# Reading a nanobody interface on an acylphosphatase

The starting design is a 115-residue nanobody set against an acylphosphatase from the Parcubacteria group. Its second binding loop, CDR2, lies across the target's strands, CDR3 follows a neighboring stretch of chain, and framework residues add contacts alongside. The structures are models, so every effect on binding described here is a prediction, not a measurement.

Target sequence: MITAEFDVHGRVQGVSLRAMIQEQATQKGLTGYVKNTSEGSVRVVCQGDPDAINALSAWLKSNPGSSHIDDVTVSQLDTNMQYSHFTTLYS

Starting nanobody: QVQLQESGGGLVQAGGSLRLSCAVSGITVSDYTMYWYRQAPGKQRELVAIIYSDGDIGYADSAKGRFTISRDNTKNTVYLQMDNLKPEDTAVYYCNARTRRSQYWGQGTQVTVSS

The predicted pose of the binder on its target:
Amino acid sequence: MITAEFDVHGRVQGVSLRAMIQEQATQKGLTGYVKNTSEGSVRVVCQGDPDAINALSAWLKSNPGSSHIDDVTVSQLDTNMQYSHFTTLYS
Amino acid sequence: QVQLQESGGGLVQAGGSLRLSCAVSGITVSDYTMYWYRQAPGKQRELVAIIYSDGDIGYADSAKGRFTISRDNTKNTVYLQMDNLKPEDTAVYYCNARTRRSQYWGQGTQVTVSS
Repeated sequence: MITAEFDVHGRVQGVSLRAMIQEQATQKGLTGYVKNTSEGSVRVVCQGDPDAINALSAWLKSNPGSSHIDDVTVSQLDTNMQYSHFTTLYS
Repeated sequence: QVQLQESGGGLVQAGGSLRLSCAVSGITVSDYTMYWYRQAPGKQRELVAIIYSDGDIGYADSAKGRFTISRDNTKNTVYLQMDNLKPEDTAVYYCNARTRRSQYWGQGTQVTVSS
């Protein structure tokens, strides 16, 4: 079990990407959250199996729905987070 | 020594408002991602609101449009303004400070919303 943070850049806001990420992460058994940033990117924090986290990253790069992904930056976090499920956060 | 101390909880009628405070010592709040969580009896702890070190914010669906997170760097304090409170908001509310390497929890403050 690891915790990772994704910064997702491109045409990623206003295209239902957060809802799709929540569905995919939940289906993959990941917990955490997704939110739009004030800079126009999408930030994901997820916790779970490394293979599931890698699968989420690969799915993002497939330009799901109406999105266009320019870059996905991934960082591993050292602290555990208490996430009971995967949720969407709103500004 | 790091301390997070929540305050401002209490008993309030449905439709009322409360302002929670998380007074922090031992660290600088603007260096941390600050969270509000809540936990009702017999339920899992859930994320309510977040403010990043850069000031970006997010709310869970249950809080959107009713709750406002804010930070006062001069007082080293994080707030949760809770408006239009409902009985389902009844819970212990916890403040949390987190970086890649460190996290700290407050002891929590009880919020009880009566119908």

Numbering runs sequentially along each chain, without an antibody scheme. CDR2 meets target Tyr33, Lys35 and Arg43 and pairs backbones with target Tyr90, while CDR3 touches the target from Gln76 to Asn80. Each variant changes the template, the best design so far, and is compared with it. The starting design is the first template.

## CDR2 and the target's strands

The first variant changes isoleucine 57 to threonine, tyrosine 59 to histidine and arginine 98 to glutamine, and is a poorer predicted binder. In the template, these residues make backbone hydrogen bonds to target Lys35 and Tyr90 and rest against target Thr79, respectively. The variant has no reliable pose, so its contacts cannot be read.

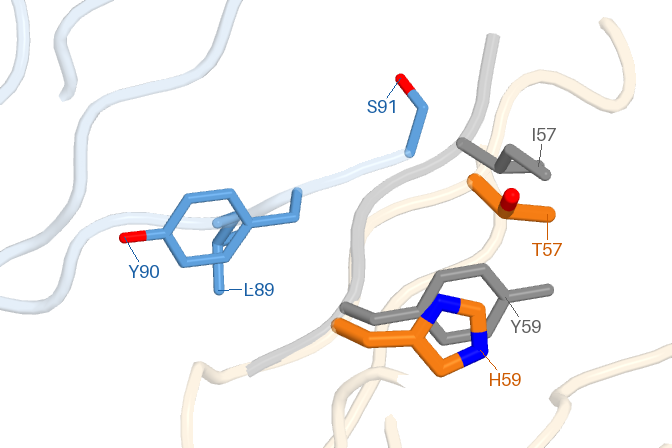
Positions 57 and 59 near target Leu89, Tyr90 and Ser91, with old side chains gray, new threonine and histidine orange, and target residues blue. Throughout, dashed lines are the polar contacts of just the one model drawn; some don't hold up in repeat predictions, and the text doesn't count them.

With isoleucine 57 to threonine alone, predicted affinity decreases sharply. The placement is again uncertain. Threonine could in principle keep a backbone bond to target Lys35, so the contacts do not explain the loss.

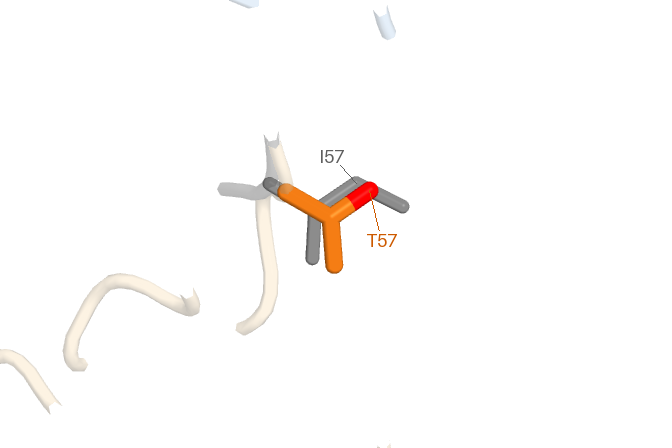
Isoleucine 57 to threonine, with no target residue near enough to draw.

Changing tyrosine 52 to phenylalanine and glycine 58 to phenylalanine gives a much poorer predicted binder. Binder Tyr52 hydrogen-bonds to target Tyr33, and phenylalanine lacks its hydroxyl. Binder Gly58 just grazes target Lys35, Leu89 and Tyr90, where a ring may not fit. No clear pose emerges to separate these possibilities.

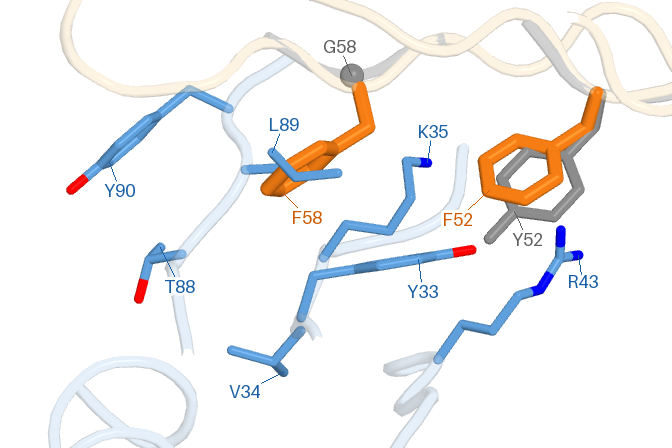
Phenylalanines 52 and 58 overlaid on the template's pose, near target Tyr33, Lys35, Arg43 and Leu89.

## CDR3 and the stretch around target Leu77

Next come isoleucine 50 to lysine, arginine 100 to leucine and serine 102 to histidine. Predicted affinity decreases steeply, and the model cannot settle the complex. Lysine puts a charge where binder Ile50 lay against target Tyr33. Binder Arg100 rested on target Leu77 and hydrogen-bonded to the backbone from Gln76 to Thr79; leucine keeps some of its greasy character but has no polar tip.

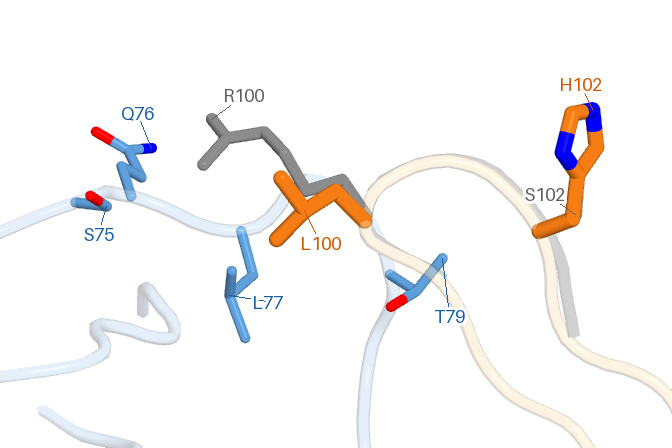
Leucine 100 and histidine 102 superimposed on the template's pose, beside target Ser75, Gln76, Leu77 and Thr79.

Threonine 99 to asparagine, by itself, makes a far poorer predicted binder with no trustworthy pose. The template's contact here is a backbone hydrogen bond to target Thr79. Threonine branches close to the backbone and restricts its shape, so asparagine may disturb the loop indirectly.

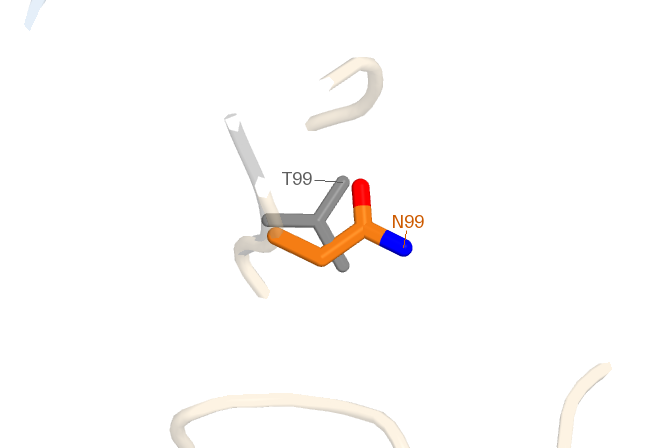
Threonine 99 to asparagine on the template's pose, with no target residue within drawing range.

When tyrosine 59 to tryptophan joins arginine 100 to leucine and glutamine 103 to threonine, predicted affinity decreases greatly. The docking is unresolved. Tryptophan adds bulk beside target Tyr90 and Ser91, the arginine's reach is gone, and threonine may be too short to bond to the backbone of target Asn80 as binder Gln103 does.

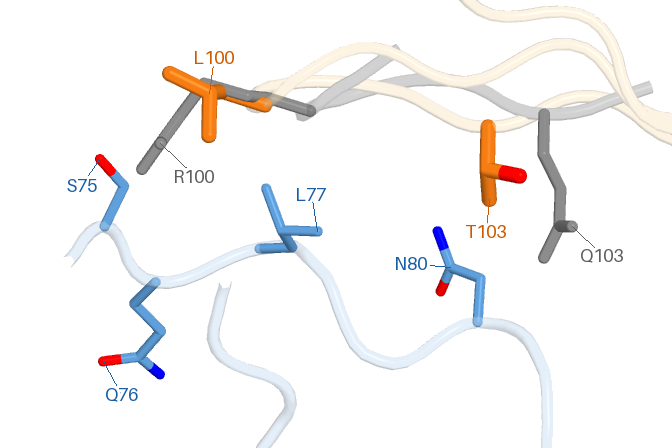
Leucine 100 and threonine 103 near target Ser75, Gln76, Leu77 and Asn80.

The pairing of arginine 100 to tyrosine with serine 102 to histidine is a much poorer predicted binder, without a dependable pose. Binder Ser102 hardly meets target Thr79, so the well-connected Arg100 is the likelier loss, though neither change is isolated.

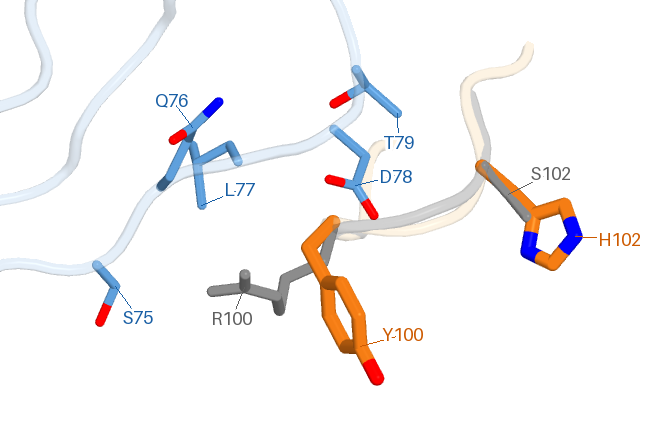
Tyrosine 100 and histidine 102 laid onto the template's pose, along target Ser75 through Thr79.

## CDR2, Gly58 and the neighboring loops

Isoleucine 57 to alanine with glycine 58 to arginine sends predicted affinity far down. The nanobody finds no convincing position. Alanine strips most of one side chain, while arginine adds a long, positive one near target Lys35, risking both crowding and repulsion.

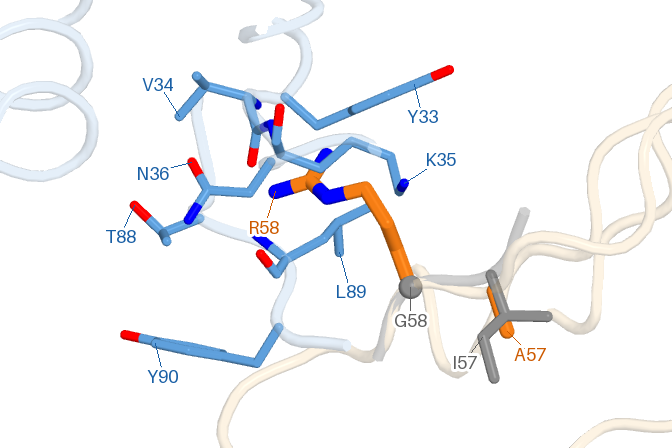
Alanine 57 and arginine 58 overlaid on the template's pose, near target Lys35, Leu89 and Tyr90.

Another variant carries tyrosine 52 to arginine, aspartate 54 to leucine and threonine 99 to valine. It is a far poorer predicted binder, and its pose is uncertain. Leucine removes a negative charge near target Glu39, which might help, but arginine would face the positive target Lys35 and Arg43. Valine keeps threonine's branching without its hydroxyl.

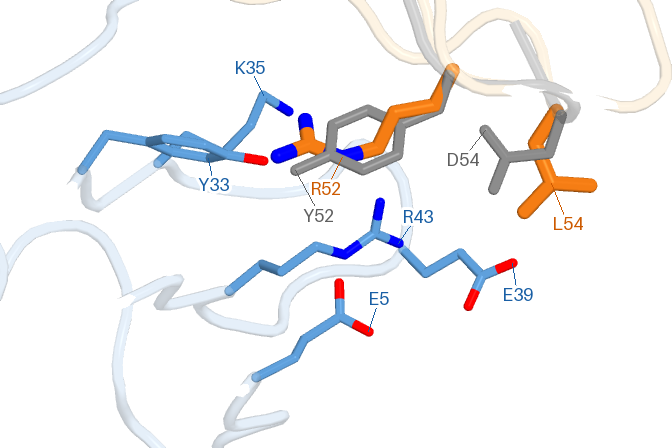
Arginine 52 and leucine 54 on the template's pose, near target Tyr33, Lys35, Glu39 and Arg43.

Predicted affinity decreases heavily with tyrosine 35 to glutamate and glycine 58 to leucine. Binder Tyr35, in CDR1, only brushes target Tyr33 and Met81, and glutamate would bring a charge to that largely nonpolar spot. Leucine may crowd position 58. With no firm pose, both remain guesses.

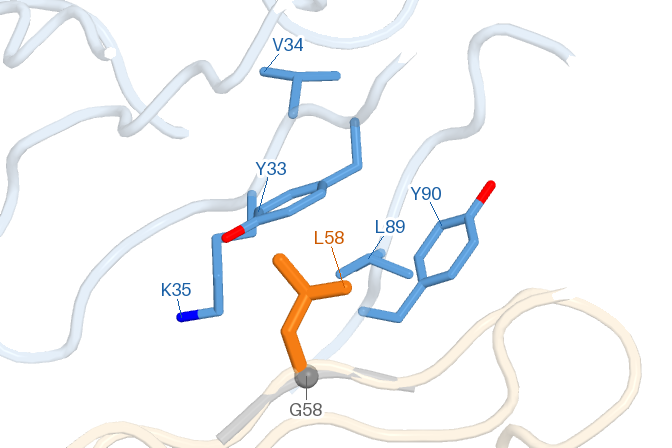
Glycine 58 to leucine superimposed on the template's pose, beside target Tyr33, Lys35, Leu89 and Tyr90.

Tyrosine 35 to phenylalanine, glycine 58 to methionine and tyrosine 59 to phenylalanine together yield a much poorer predicted binder that cannot be placed reliably. Each tyrosine loses only a hydroxyl, so suspicion falls on the new bulk at position 58, without proof.

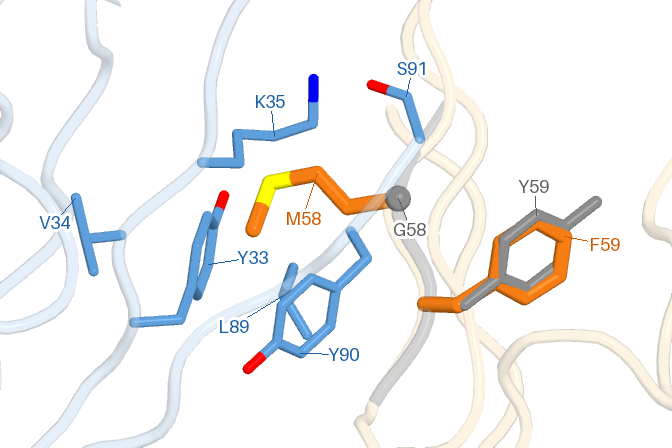
Methionine 58 and phenylalanine 59 laid onto the template's pose, near target Lys35, Leu89, Tyr90 and Ser91.

With tyrosine 59 to aspartate and arginine 100 to proline, predicted affinity decreases sharply and no secure pose remains. Aspartate gives up the ring lying against target Ser91. Proline has no backbone NH to donate, which could break the pairing of binder residue 100 with target Asp78 and Thr79.

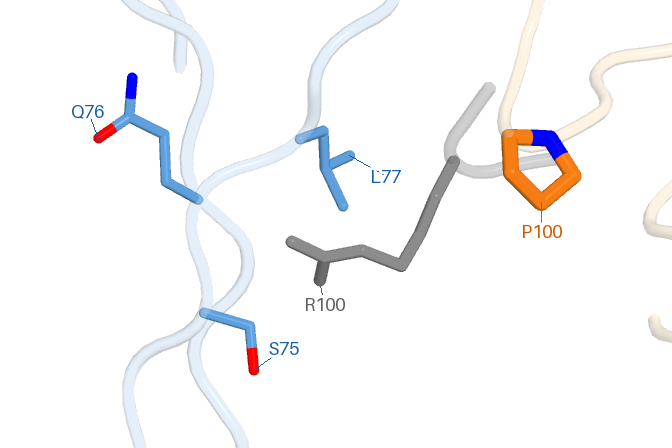
Arginine 100 to proline on the template's pose, beside target Ser75, Gln76 and Leu77.

Combining tyrosine 52 to glutamate, tyrosine 59 to histidine and arginine 98 to glutamine produces a better predicted binder, which becomes the template. Binder Glu52 gives up the tyrosine's hydrogen bond to target Tyr33 but forms salt bridges with target Lys35 and Arg43. Binder His59 keeps the backbone pairing with target Tyr90 and adds a hydrogen bond to that backbone. Binder Gln98 hydrogen-bonds to target Thr79, where arginine only rested, and touches target Met81.

Elsewhere, binder Ile50 reaches target Leu89 and binder Asp56 bonds to target Ser38, while binder Thr99 loses its backbone bond. Matching charges at position 52 is an attractive explanation, since the other two changes also appeared in the first variant. That variant included threonine 57, however, so the comparison does not isolate glutamate.

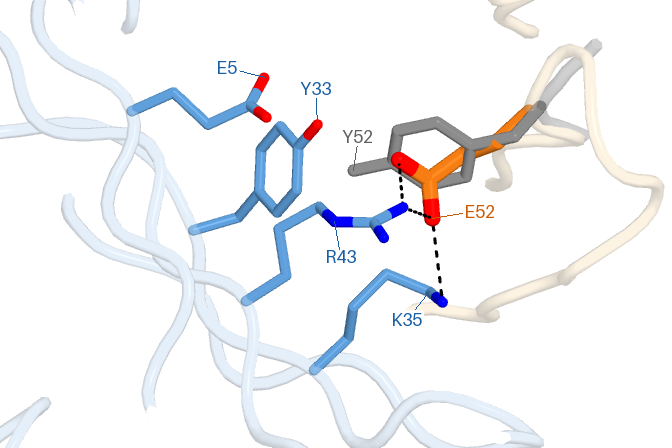
Tyrosine 52 to glutamate among target Glu5, Tyr33, Lys35 and Arg43.

On this template, isoleucine 50 to tryptophan, aspartate 56 to histidine and histidine 59 to phenylalanine make a far poorer predicted binder of uncertain pose. Tryptophan may overfill the space among target Tyr33, Lys35 and Leu89. The other changes remove polar side chains that bond to target Ser38 and Tyr90.

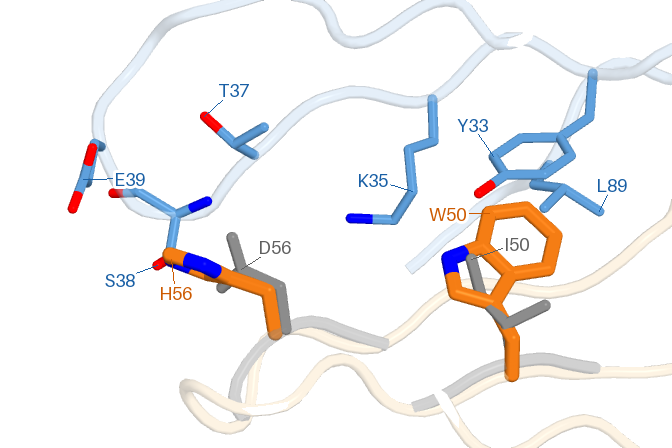
Tryptophan 50 and histidine 56 overlaid on the template's pose, near target Tyr33, Lys35, Ser38 and Leu89.

Isoleucine 57 to threonine is then paired with serine 102 to arginine. Predicted affinity increases, and both changes enter the template. The contacts do not say why: before and after, binder position 57 only skims target Lys35 and Ser91, and position 102 only skims target Asp78. Binder Arg100 even loses its bond to the backbone of target Gln76. Arginine might attract Asp78 from a distance, but no salt bridge appears. Threonine 57 was costly in the starting design, so its effect seems to depend on the surrounding sequence.

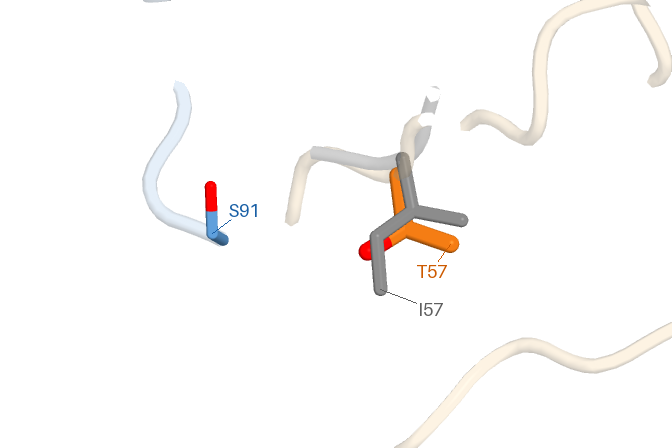
Isoleucine 57 to threonine beside target Ser91.

A variant with aspartate 56 to threonine, glycine 58 to threonine and arginine 100 to leucine is a much poorer predicted binder. Its placement is unclear. It alters the residue bonding to target Ser38, adds a side chain at 58, and removes the arginine that now forms a salt bridge with target Glu5 and a hydrogen bond with target Ser75.

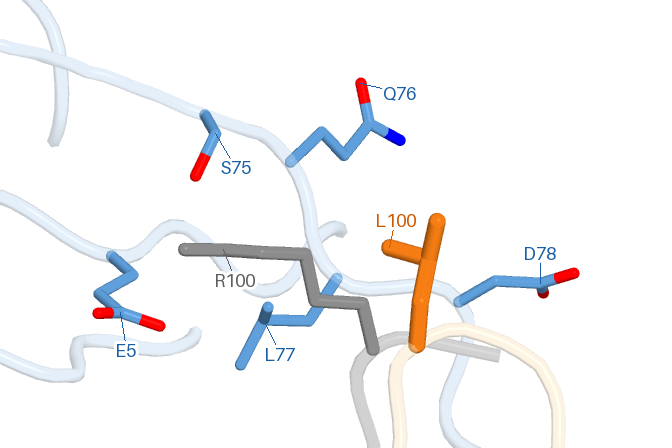
Arginine 100 to leucine on the template's pose, near target Glu5 and Ser75 through Asp78.

After glycine 58 to glutamate alone, predicted affinity decreases steeply and the pose becomes unreliable, despite the positive target Lys35 nearby. Every side chain tried here accompanies a large loss, and this variant isolates the position. Glycine probably provides clearance, or a backbone shape that other residues adopt poorly.

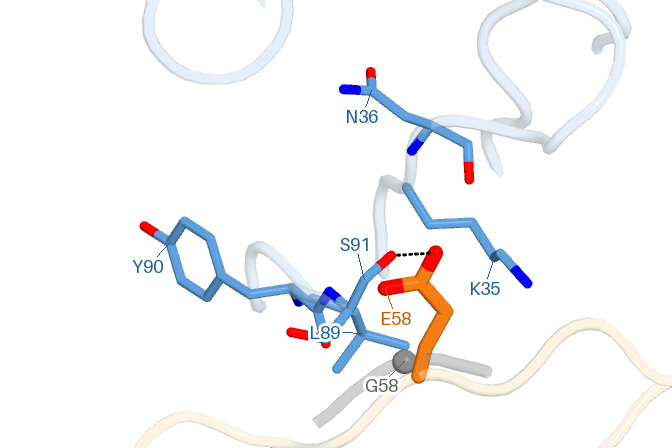
Glycine 58 to glutamate near target Lys35, Asn36, Leu89, Tyr90 and Ser91.

## The base of CDR3 and target Met81

The single change asparagine 96 to tryptophan gives a far better predicted binder and is carried into the template. Asparagine scarcely reached target Met81, whereas the broad indole ring lies against both Asn80 and Met81, apparently filling unused space. Binder Tyr35 now settles against target Tyr33 and Tyr83, and binder Gln98 bonds to the backbone of target Asp78, although binder Gln103 loses its contact with Met81.

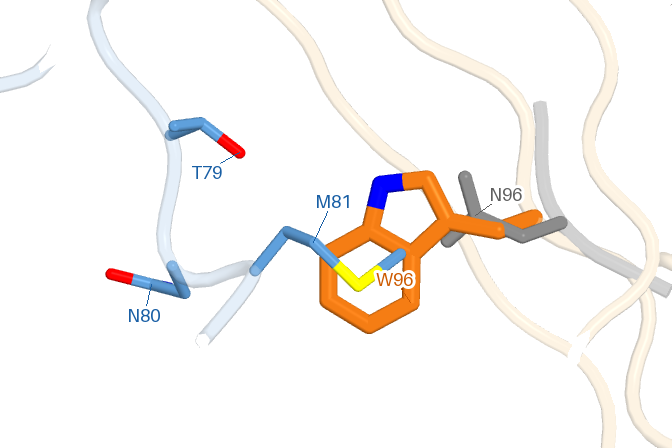
Asparagine 96 to tryptophan beside target Thr79, Asn80 and Met81.

With tryptophan 96 to asparagine, arginine 100 to tyrosine and glutamine 103 to tyrosine, predicted affinity decreases greatly. Asparagine again makes only glancing contact with target Met81. The tyrosines rest on target Leu77 and Asn80 but lose the hydrogen bonds their predecessors made to target Ser75, Asp78, Thr79 and Asn80. Undoing the tryptophan could explain much of the drop, so the tyrosines' share is unknown.

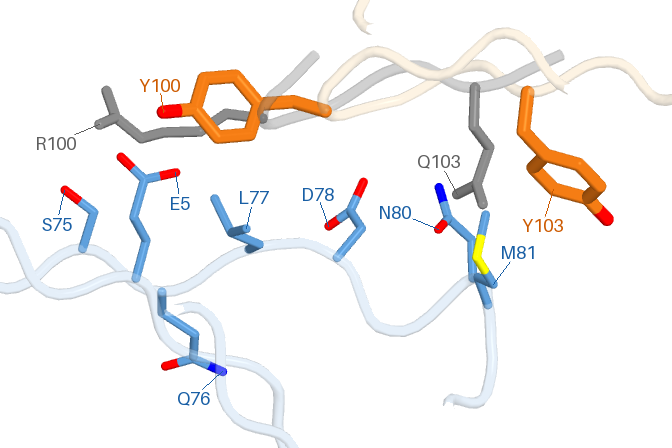
Tyrosines 100 and 103 near target Glu5, Ser75, Leu77, Asp78 and Asn80.

## The whole interface

The best design is the template that gained tryptophan 96. It differs from the start by Glu52, Thr57, His59, Trp96, Gln98 and Arg102, and is a far better predicted binder with a confidently modeled interface.

Final nanobody: QVQLQESGGGLVQAGGSLRLSCAVSGITVSDYTMYWYRQAPGKQRELVAIIESDGDTGHADSAKGRFTISRDNTKNTVYLQMDNLKPEDTAVYYCWAQTRRRQYWGQGTQVTVSS

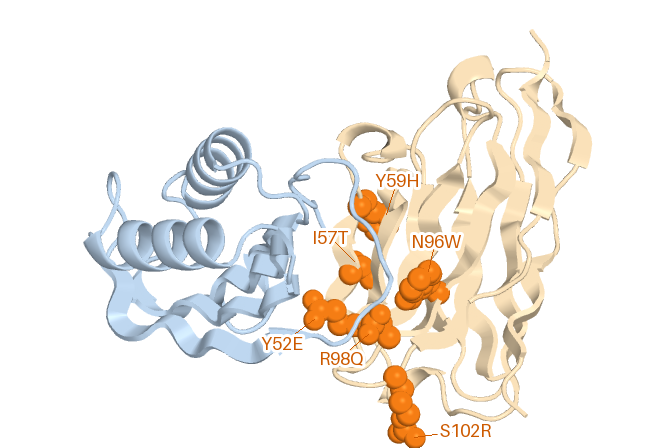
The final complex, with the target pale blue, the nanobody pale orange, and side chains that differ from the start as orange spheres.

The predictions favor a large aromatic side chain at binder position 96, against target Asn80 and Met81; this is the only gain traced to one change. Nearby, they favor glutamines at binder 98 and 103, which hydrogen-bond along target Asp78 to Asn80, and arginine at 100, which lies on target Leu77 and bonds to Ser75. Every variant replacing that arginine fares much worse, though always alongside other changes.

Across the target's strands, the favored arrangement has an acidic residue at binder 52 facing target Lys35 and Arg43, with binder Leu47 and Ile50 covering target Tyr33 and Leu89 and binder Tyr35 reaching target Tyr33, Met81 and Tyr83. Polar residues at binder 56 and 59 bond to target Ser38 and the backbone of Tyr90.

The clearest thing to avoid is a side chain at binder 58. Asparagine at 99 is also disfavored, at least in the starting design, and positive charge at 50 or 52 and proline at 100 look unpromising on weaker evidence. Overall, the predictions favor added bulk beside target Met81, complementary charge at target Lys35 and Arg43, and intact backbone pairing with target Asp78 and Tyr90.